Student: Which surface of the target, a DUF3024 domain-containing protein from Gammaproteobacteria, does this nanobody cover?

Target: MTVSKLEEMSDRIELAHQRVQKDFQDINPVVGLSRKMRDIGYDVDVIMIDCHSTKRRIILLLHDDSPNTVRYQFAFLDKDPGDQYEDISHQELSEQMLYDWMVSYFSKTNL

Starting nanobody: QVQLQESGGGLVQAGGSLRLSCAASGNTTISYIMGWYRQAPGKEREFVAAIDSDGKATYADSVKGRFTISRDNAKNTVYLQMNSLKPEDTAVYYCASLLGDYWGQGTQVTVSS

Co-folded model of the target and the binder:
């Protein structure tokens, strides 16, 4: 079940990523997945979408205990992210919303 | 930059207790998941305990029941209460922000037999 939720989100991110790269030559984020928290007893997957040119990062947390909810934060590469996370429905976090987040947050216009 | 500062280490007799503190400095709060690791001379660093922002704690088997991790978000501080200390608990203890991969400089704990 959690693998299915992770696979769905990863697919949405990949599609959004491809569209962002096509539409914006200067926005080229790197997407990473970490399952390392499971080694210390937390049933959570961590996705990080990193924009090195703006030093900005989008963090997504997918907890097994709340499979229909994604916790997220708009963060920075060179700062500890802190503990201020917000919740969004897994279903609501669409490919289009991820596209909009990447375009908005990784835009140099707001630096 | 995030800076983590451990304190509370020292020399203690076996069976004794210590309380370690880890404070975040600067304009940052402590991270979503904070943890304690330790490293004894000649050994690899090993996990001790972690706590998330909801207060859910996890522990290494070797310390479960003896150590308690806690956090005080208002003070941006994480604590490790170490009870029933044993000589094998002797190590440098490091505080870490696990999602950000930030580490303190460590505090020495020495448990004499």
């Amino acid at each position: 079940m959690t693998v299915s939720k992770l696979e769905e989100m990863s697919d949405r991110i990949e599609l959004a990523h491809q569209r962002v790269q096509k539409d914006f030559q200067d926005i080229n984020p790197v997407v990473g997945l970490s399952r390392k928290m499971r080694d210390i007893g937390y049933d959570v997957d961590v996705i990080m979408i990193d924009c090195h040119s703006t030093k900005r990062r989008i963090i997504l947390l997918l907890h097994d205990d709340s499979p229909n909810t994604v916790r997220y934060q708009f963060a920075f590469l060179d700062k500890d992210p802190g503990d201020q996370y917000e919740d969004i429905s897994h279903q609501e976090l669409s490919e289009q919303m991820l596209y909009d987040w990447m375009v908005s947050y990784f835009s140099k216009t707001n630096l | 930059q995030v800076q983590l500062q451990e304190s509370g280490g020292g020399l203690v007799q076996a069976g004794g207790s210590l309380r370690l503190s880890c404070a975040a400095s600067g304009n940052t709060t402590i991270s979503y998941i904070m943890g304690w690791y330790r490293q004894a001379p000649g050994k690899e660093r090993e996990f001790v305990a972690a706590i998330d922002s909801d207060g859910k704690a996890t522990y290494a088997d070797s310390v479960k029941g003896r150590f308690t991790i806690s956090r005080d978000n208002a003070k941006n501080t994480v604590y490790l209460q170490m009870n029933s200390l044993k000589p094998e608990d002797t190590a440098v203890y490091y505080c870490a922000s696990l999602l950000g991969d930030y580490w303190g400089q460590g505090t020495q704990v020495t448990v004499s037999s």

Tutor: It covers the target's helical Met37 and Ile40, the adjoining Tyr42 loop, strand residues Leu61, His63 and Arg71, and a loop around Asp80 and Asp83. Numbering is sequential along each chain, without an antibody scheme. All structures and binding effects here are computed, not measured.

Student: What does the first round, I51Y/G100K, do?

Tutor: It is predicted to diminish binding sharply. The binder's Ile51, in CDR2, makes a backbone hydrogen bond to target Tyr42, and its Gly100, in CDR3, grazes target Asp80 and Pro81. Larger residues may crowd these sites, but no reliable pose emerges to show it.

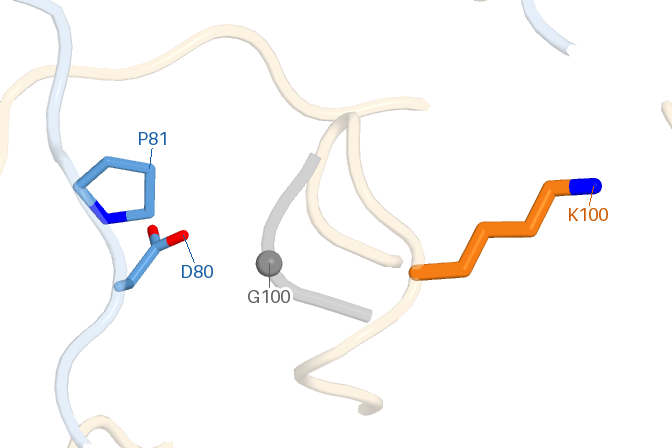
G100K overlaid on the earlier pose near target Asp80 and Pro81, with old side chains gray, new ones orange and target residues blue. Dashes in these pictures mark polar contacts in a single prediction; the discussion ignores those that don't recur across predictions.

Student: And D54L/A57Y/S97H?

Tutor: These are predicted to diminish binding greatly. Originally, CDR2's Asp54 pairs with target Arg71, Ala57 brushes target Tyr42, and CDR3's Ser97 hydrogen-bonds to target Asp80. The variant's placement is too uncertain to identify a cause.

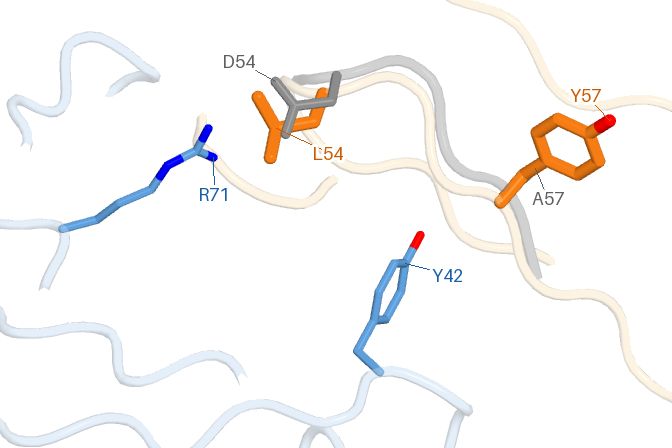
D54L/A57Y overlaid on the earlier pose, with target Tyr42 and Arg71.

Student: What about T29D/T58N?

Tutor: Predicted binding is essentially unchanged. In CDR2, Asn58 trades threonine's hydrogen bond to the target's Ile40 backbone for one to Tyr42. CDR1's Asp29 brings like charge near target Asp83, and binder Asp54 loses its salt bridge. The starting design remains the current lead.

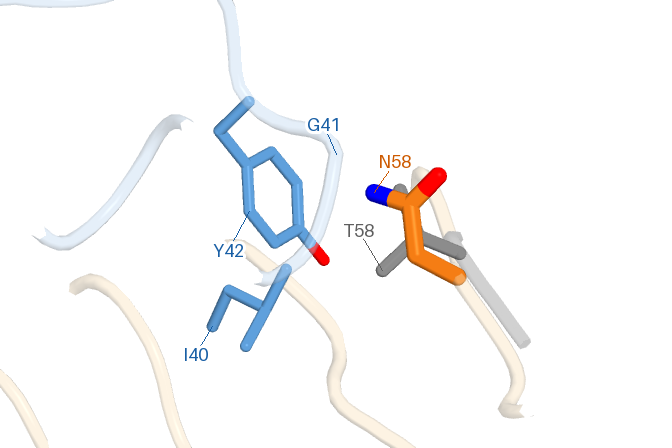
T58N with target Ile40, Gly41 and Tyr42.

Student: D54A/L98Q?

Tutor: Again, predicted binding holds about level, so neither is kept. Ala54 cannot pair with target Arg71, suggesting that salt bridge is dispensable. CDR3's Gln98 preserves leucine's contact with target Met37 and also reaches Ile40.

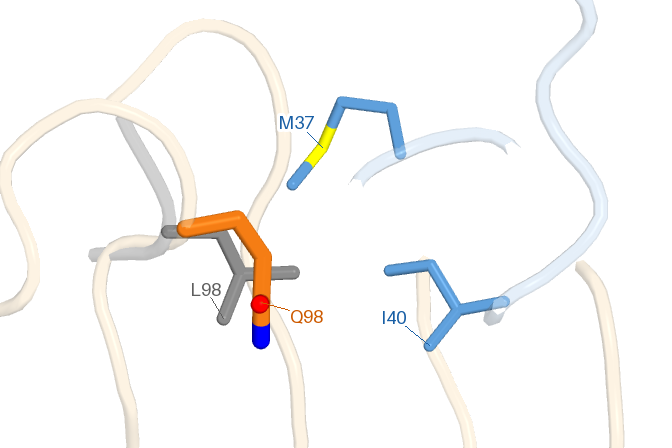
L98Q with target Met37 and Ile40.

Student: How does D52Y/G100Y fare?

Tutor: It is predicted to diminish binding steeply. CDR2's Asp52 rests on target Tyr42 and bonds to it through the backbone, while binder Gly100 has no side chain to accommodate. Two added rings may not fit, though the resulting pose is unreliable.

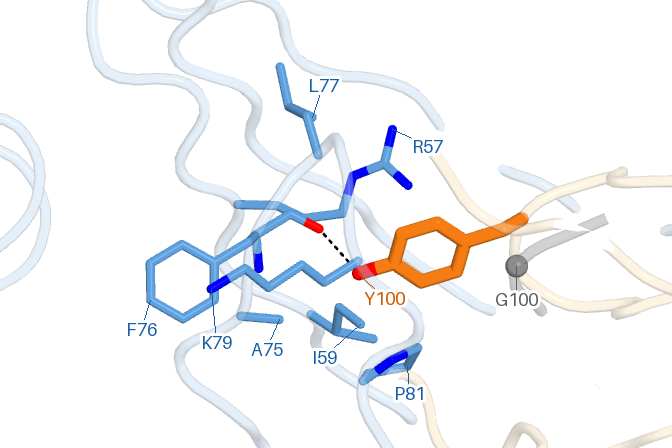
G100Y with target residues including Arg57, Ile59, Leu77 and Pro81.

Student: And D52L/T58V?

Tutor: This pair is predicted to boost binding and becomes the current lead. Both CDR2 residues give up hydrogen bonds but still lie against target Tyr42, whose ring plausibly suits nonpolar neighbours. Elsewhere, binder Thr29 bonds to target Asp83 and binder Asp101 pairs with target Lys36, while two other salt bridges disappear. Neither substitution can be credited alone.

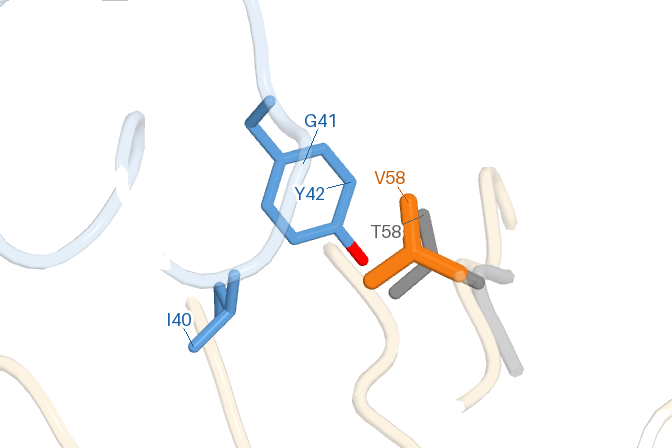
T58V with target Ile40, Gly41 and Tyr42.

Student: What follows from Y32F/I51L/D101L?

Tutor: They are predicted to diminish binding severely. CDR1's Tyr32 sits against target Leu61 and Tyr85 and hydrogen-bonds to His63 and Arg71; phenylalanine lacks its hydroxyl. The nanobody docks differently, with Phe32 on target Asp80 and Pro81, Leu51 away from Tyr42, and CDR3's Leu101 unable to form the Lys36 salt bridge.

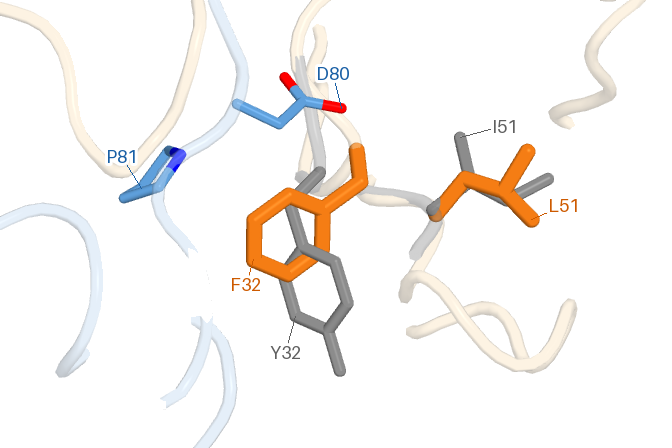
Y32F/I51L near target Asp80 and Pro81, with the old binder overlaid on the new pose.

Student: S31E/A50V/S53N?

Tutor: Together they are predicted to diminish binding greatly, leaving no dependable pose. CDR1's Ser31 and CDR2's Ser53 skirt the target's acidic loop, and CDR2's Ala50 lies against target Tyr42. Charge repulsion from glutamate or crowding from valine could contribute.

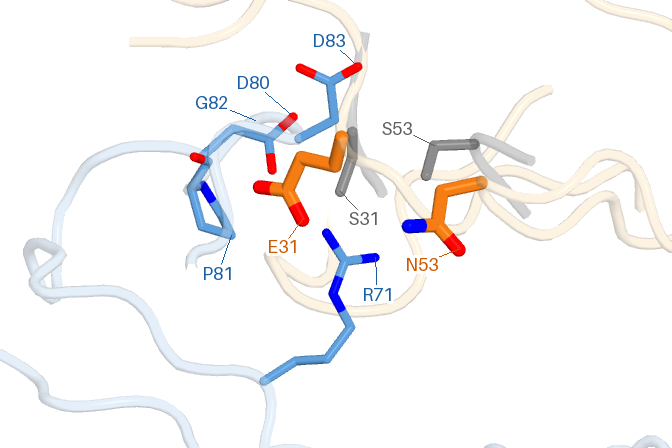
S31E/S53N overlaid on the earlier pose, with target Arg71 and Asp80 through Asp83.

Student: What about T28D/A57P/L99I?

Tutor: The trio is predicted to boost binding and is carried forward. CDR3's residue 99 moves from target Val46 to Met37 and Pro81, perhaps a better hydrophobic fit. CDR1's Asp28 makes no lasting contact, and Pro57 still only brushes target Tyr42. Binder Ile30 gains a backbone hydrogen bond with target Asp83, though Thr29 and Tyr32 each lose a bond to that loop. The individual contributions are unresolved.

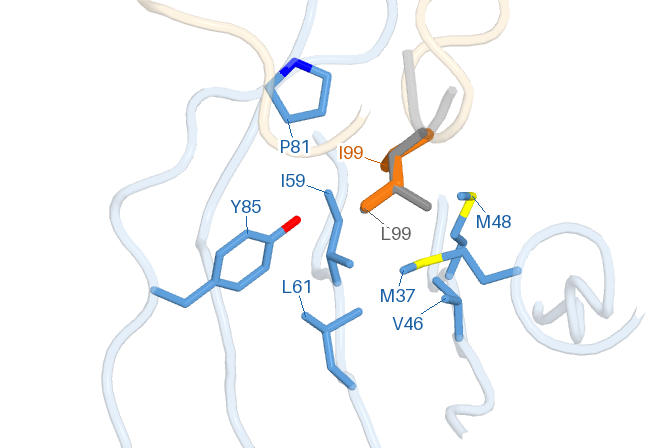
L99I with target residues including Met37, Val46, Leu61 and Pro81.

Student: And Y32F/S97D/Y102W?

Tutor: They are predicted to diminish binding heavily. In an altered pose, Phe32 leaves the target's Leu61 and Tyr85. Asp97 turns from target Asp80, which may repel it, to Lys36, and CDR3's Trp102 abandons target Lys79 and Asp80 for Arg57. Both Phe32 variants shift pose, hinting that the hydroxyl helps position the nanobody, although neither isolates it.

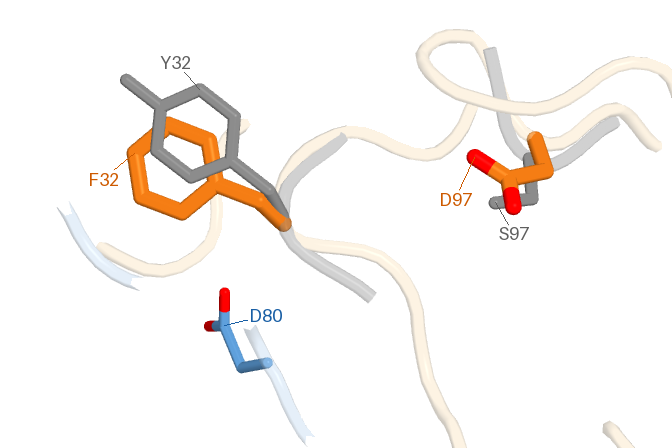
Y32F/S97D near target Asp80, with the old binder overlaid on the new pose.

Student: How about S31G/I99K?

Tutor: This is predicted to diminish binding drastically. Glycine removes the hydroxyl of Ser31, which now bonds to target Asp80, and lysine puts charge where Ile99 meets the target's nonpolar Met37 and Pro81. Either could matter; no credible pose emerges.

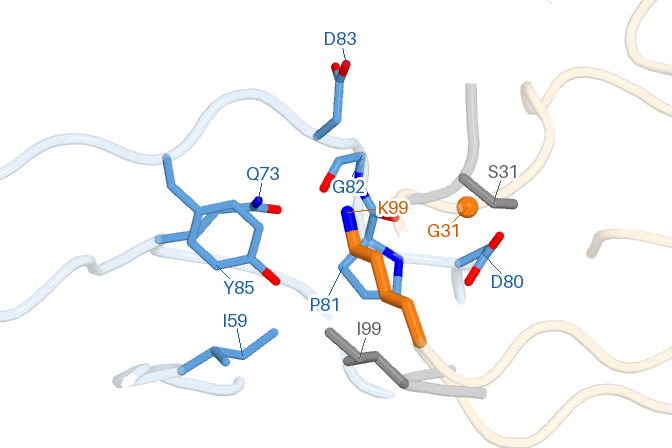
S31G/I99K overlaid on the earlier pose, with target residues including Ile59, Asp80 and Pro81.

Student: S31L/S97G?

Tutor: These are predicted to diminish binding, clearly but less drastically. Both serines donate hydrogen bonds to target Asp80, whereas Leu31 merely rests against it and Gly97 hardly reaches it. A new backbone bond from binder Gly100 apparently fails to compensate, and binder Tyr32 also loses its bond to target Arg71.

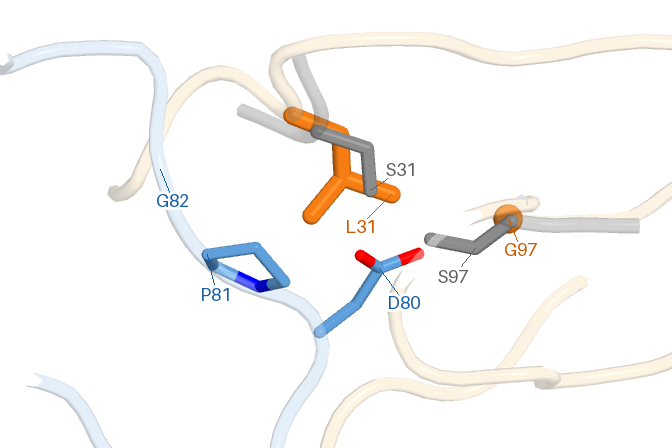
S31L/S97G with target Asp80, Pro81 and Gly82.

Student: What does I30L/I51T do?

Tutor: It is predicted to boost binding and becomes the current lead. CDR1's Leu30 keeps the backbone bond with target Asp83, and Thr51 makes one to target Tyr42, which Ile51 was by now only grazing. Binder Thr29 bonds to both the backbone and side chain of Asp83, while the Ser31 hydrogen bond and Asp101 salt bridge go. Better seating of the two loops may explain the gain.

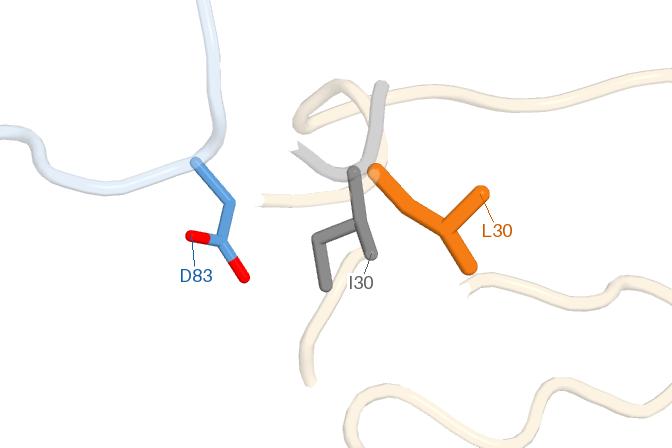
I30L with target Asp83.

Student: And L30F/S31R/P57I?

Tutor: The set is predicted to diminish binding sharply. It enlarges two binder residues beside the target's Asp83 loop and replaces the rigid proline near target Tyr42. Arginine might seem suited to an acidic loop, but without a trustworthy pose its role is unclear.

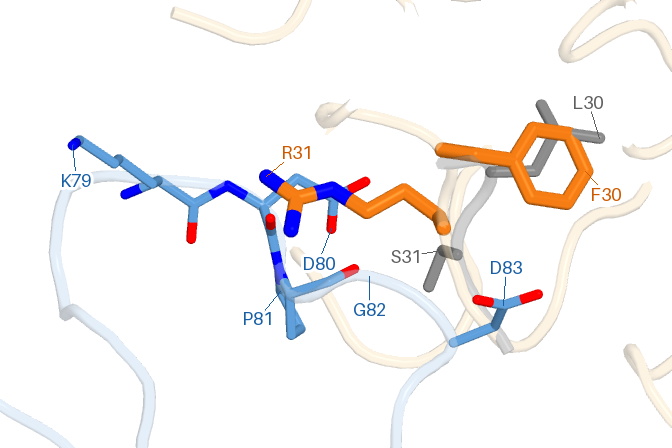
L30F/S31R overlaid on the earlier pose, with target Lys79 through Asp83.

Student: T51M/S53R?

Tutor: This pair is predicted to diminish binding greatly. Arg53 forms a salt bridge with target Asp80, where serine touched Asp83, but the nanobody is repositioned and Met51 loses target Tyr42. An attractive charge pair need not improve the whole interface.

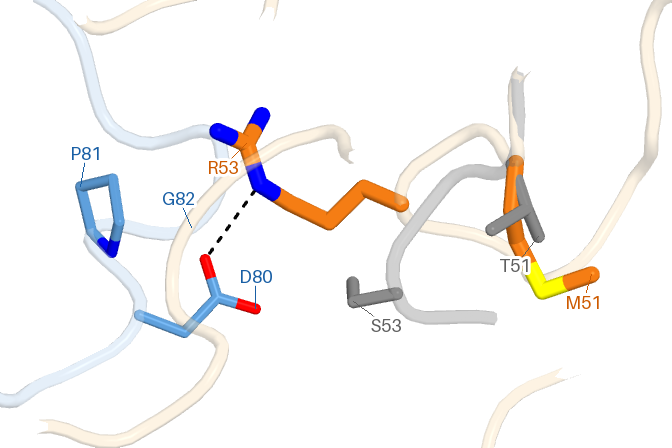
T51M/S53R near target Asp80, Pro81 and Gly82, with the old binder overlaid on the new pose.

Student: What about I33L/S53A/L98D?

Tutor: They are predicted to diminish binding steeply. CDR1's Leu33 keeps isoleucine's contacts with target Met37 and Tyr42, and Ala53 still touches target Asp83. Asp98, however, loses target Met37, while binder Ile99 and Tyr102 each shed a contact. Charge beside that hydrophobic helix is a plausible cause, since neutral glutamine was tolerated there.

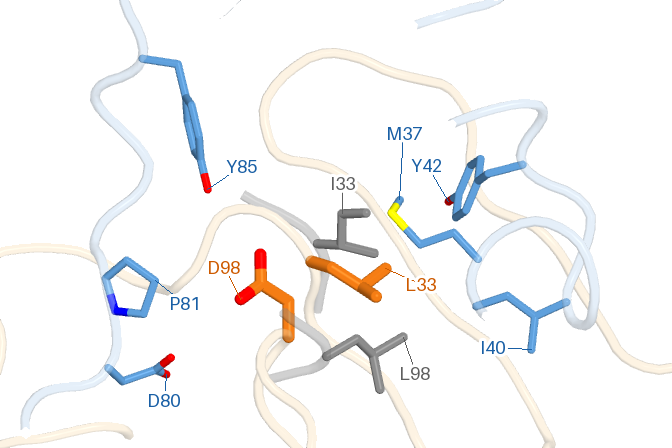
I33L/L98D with target residues including Met37, Ile40 and Tyr42.

Student: And L30I/L52D?

Tutor: Restoring these starting residues is predicted to diminish binding severely. Ile30 loses its backbone bond with target Asp83, and binder Thr29 loses one too. Asp52 keeps leucine's contacts with target Tyr42, so its effect is unexplained. Both residues served in earlier leads, suggesting that context matters.

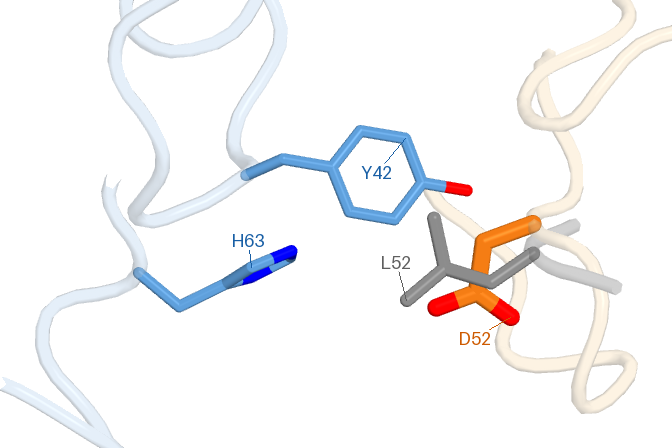
L52D with target Tyr42 and His63.

Student: Which design comes out best overall?

Tutor: The one carrying T28D/I30L/I51T/D52L/A57P/T58V/L99I, which is predicted to boost binding greatly over the start, with a confidently modelled interface.

Final nanobody: QVQLQESGGGLVQAGGSLRLSCAASGNDTLSYIMGWYRQAPGKEREFVAATLSDGKPVYADSVKGRFTISRDNAKNTVYLQMNSLKPEDTAVYYCASLIGDYWGQGTQVTVSS

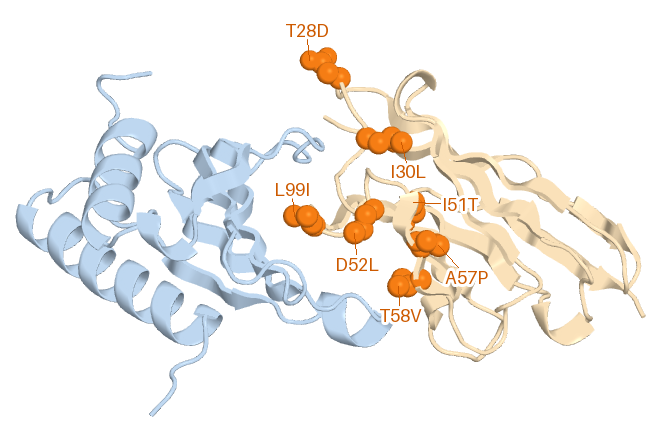
The final complex, with the target pale blue, the binder pale orange and side chains that differ from the start as orange spheres.

Student: So what does this target want from a binder?

Tutor: The predictions favor nonpolar cover for the target's Met37, Ile40 and Tyr42, supplied by binder Ile33, Phe47, Leu52, Val58 and Leu98, with backbone bonds from CDR2 to Tyr42. Binder Ile99 covers target Leu61 and Pro81, and binder Tyr32 offers a ring and hydroxyl to the site around target His63 and Arg71.

At the target's acidic loop, they favor small hydrogen-bond donors: binder Ser97 for Asp80, and Thr29 with the Leu30 backbone for Asp83, while Tyr102 lies against Lys79 and Asp80.

They disfavor replacing the binder's Ser31, Tyr32 or Ser97, adding charge at 98 or 99, enlarging Gly100, or using anything tried at 51 other than β-branched threonine or isoleucine. Because every substitution comes with others, these preferences remain inferences.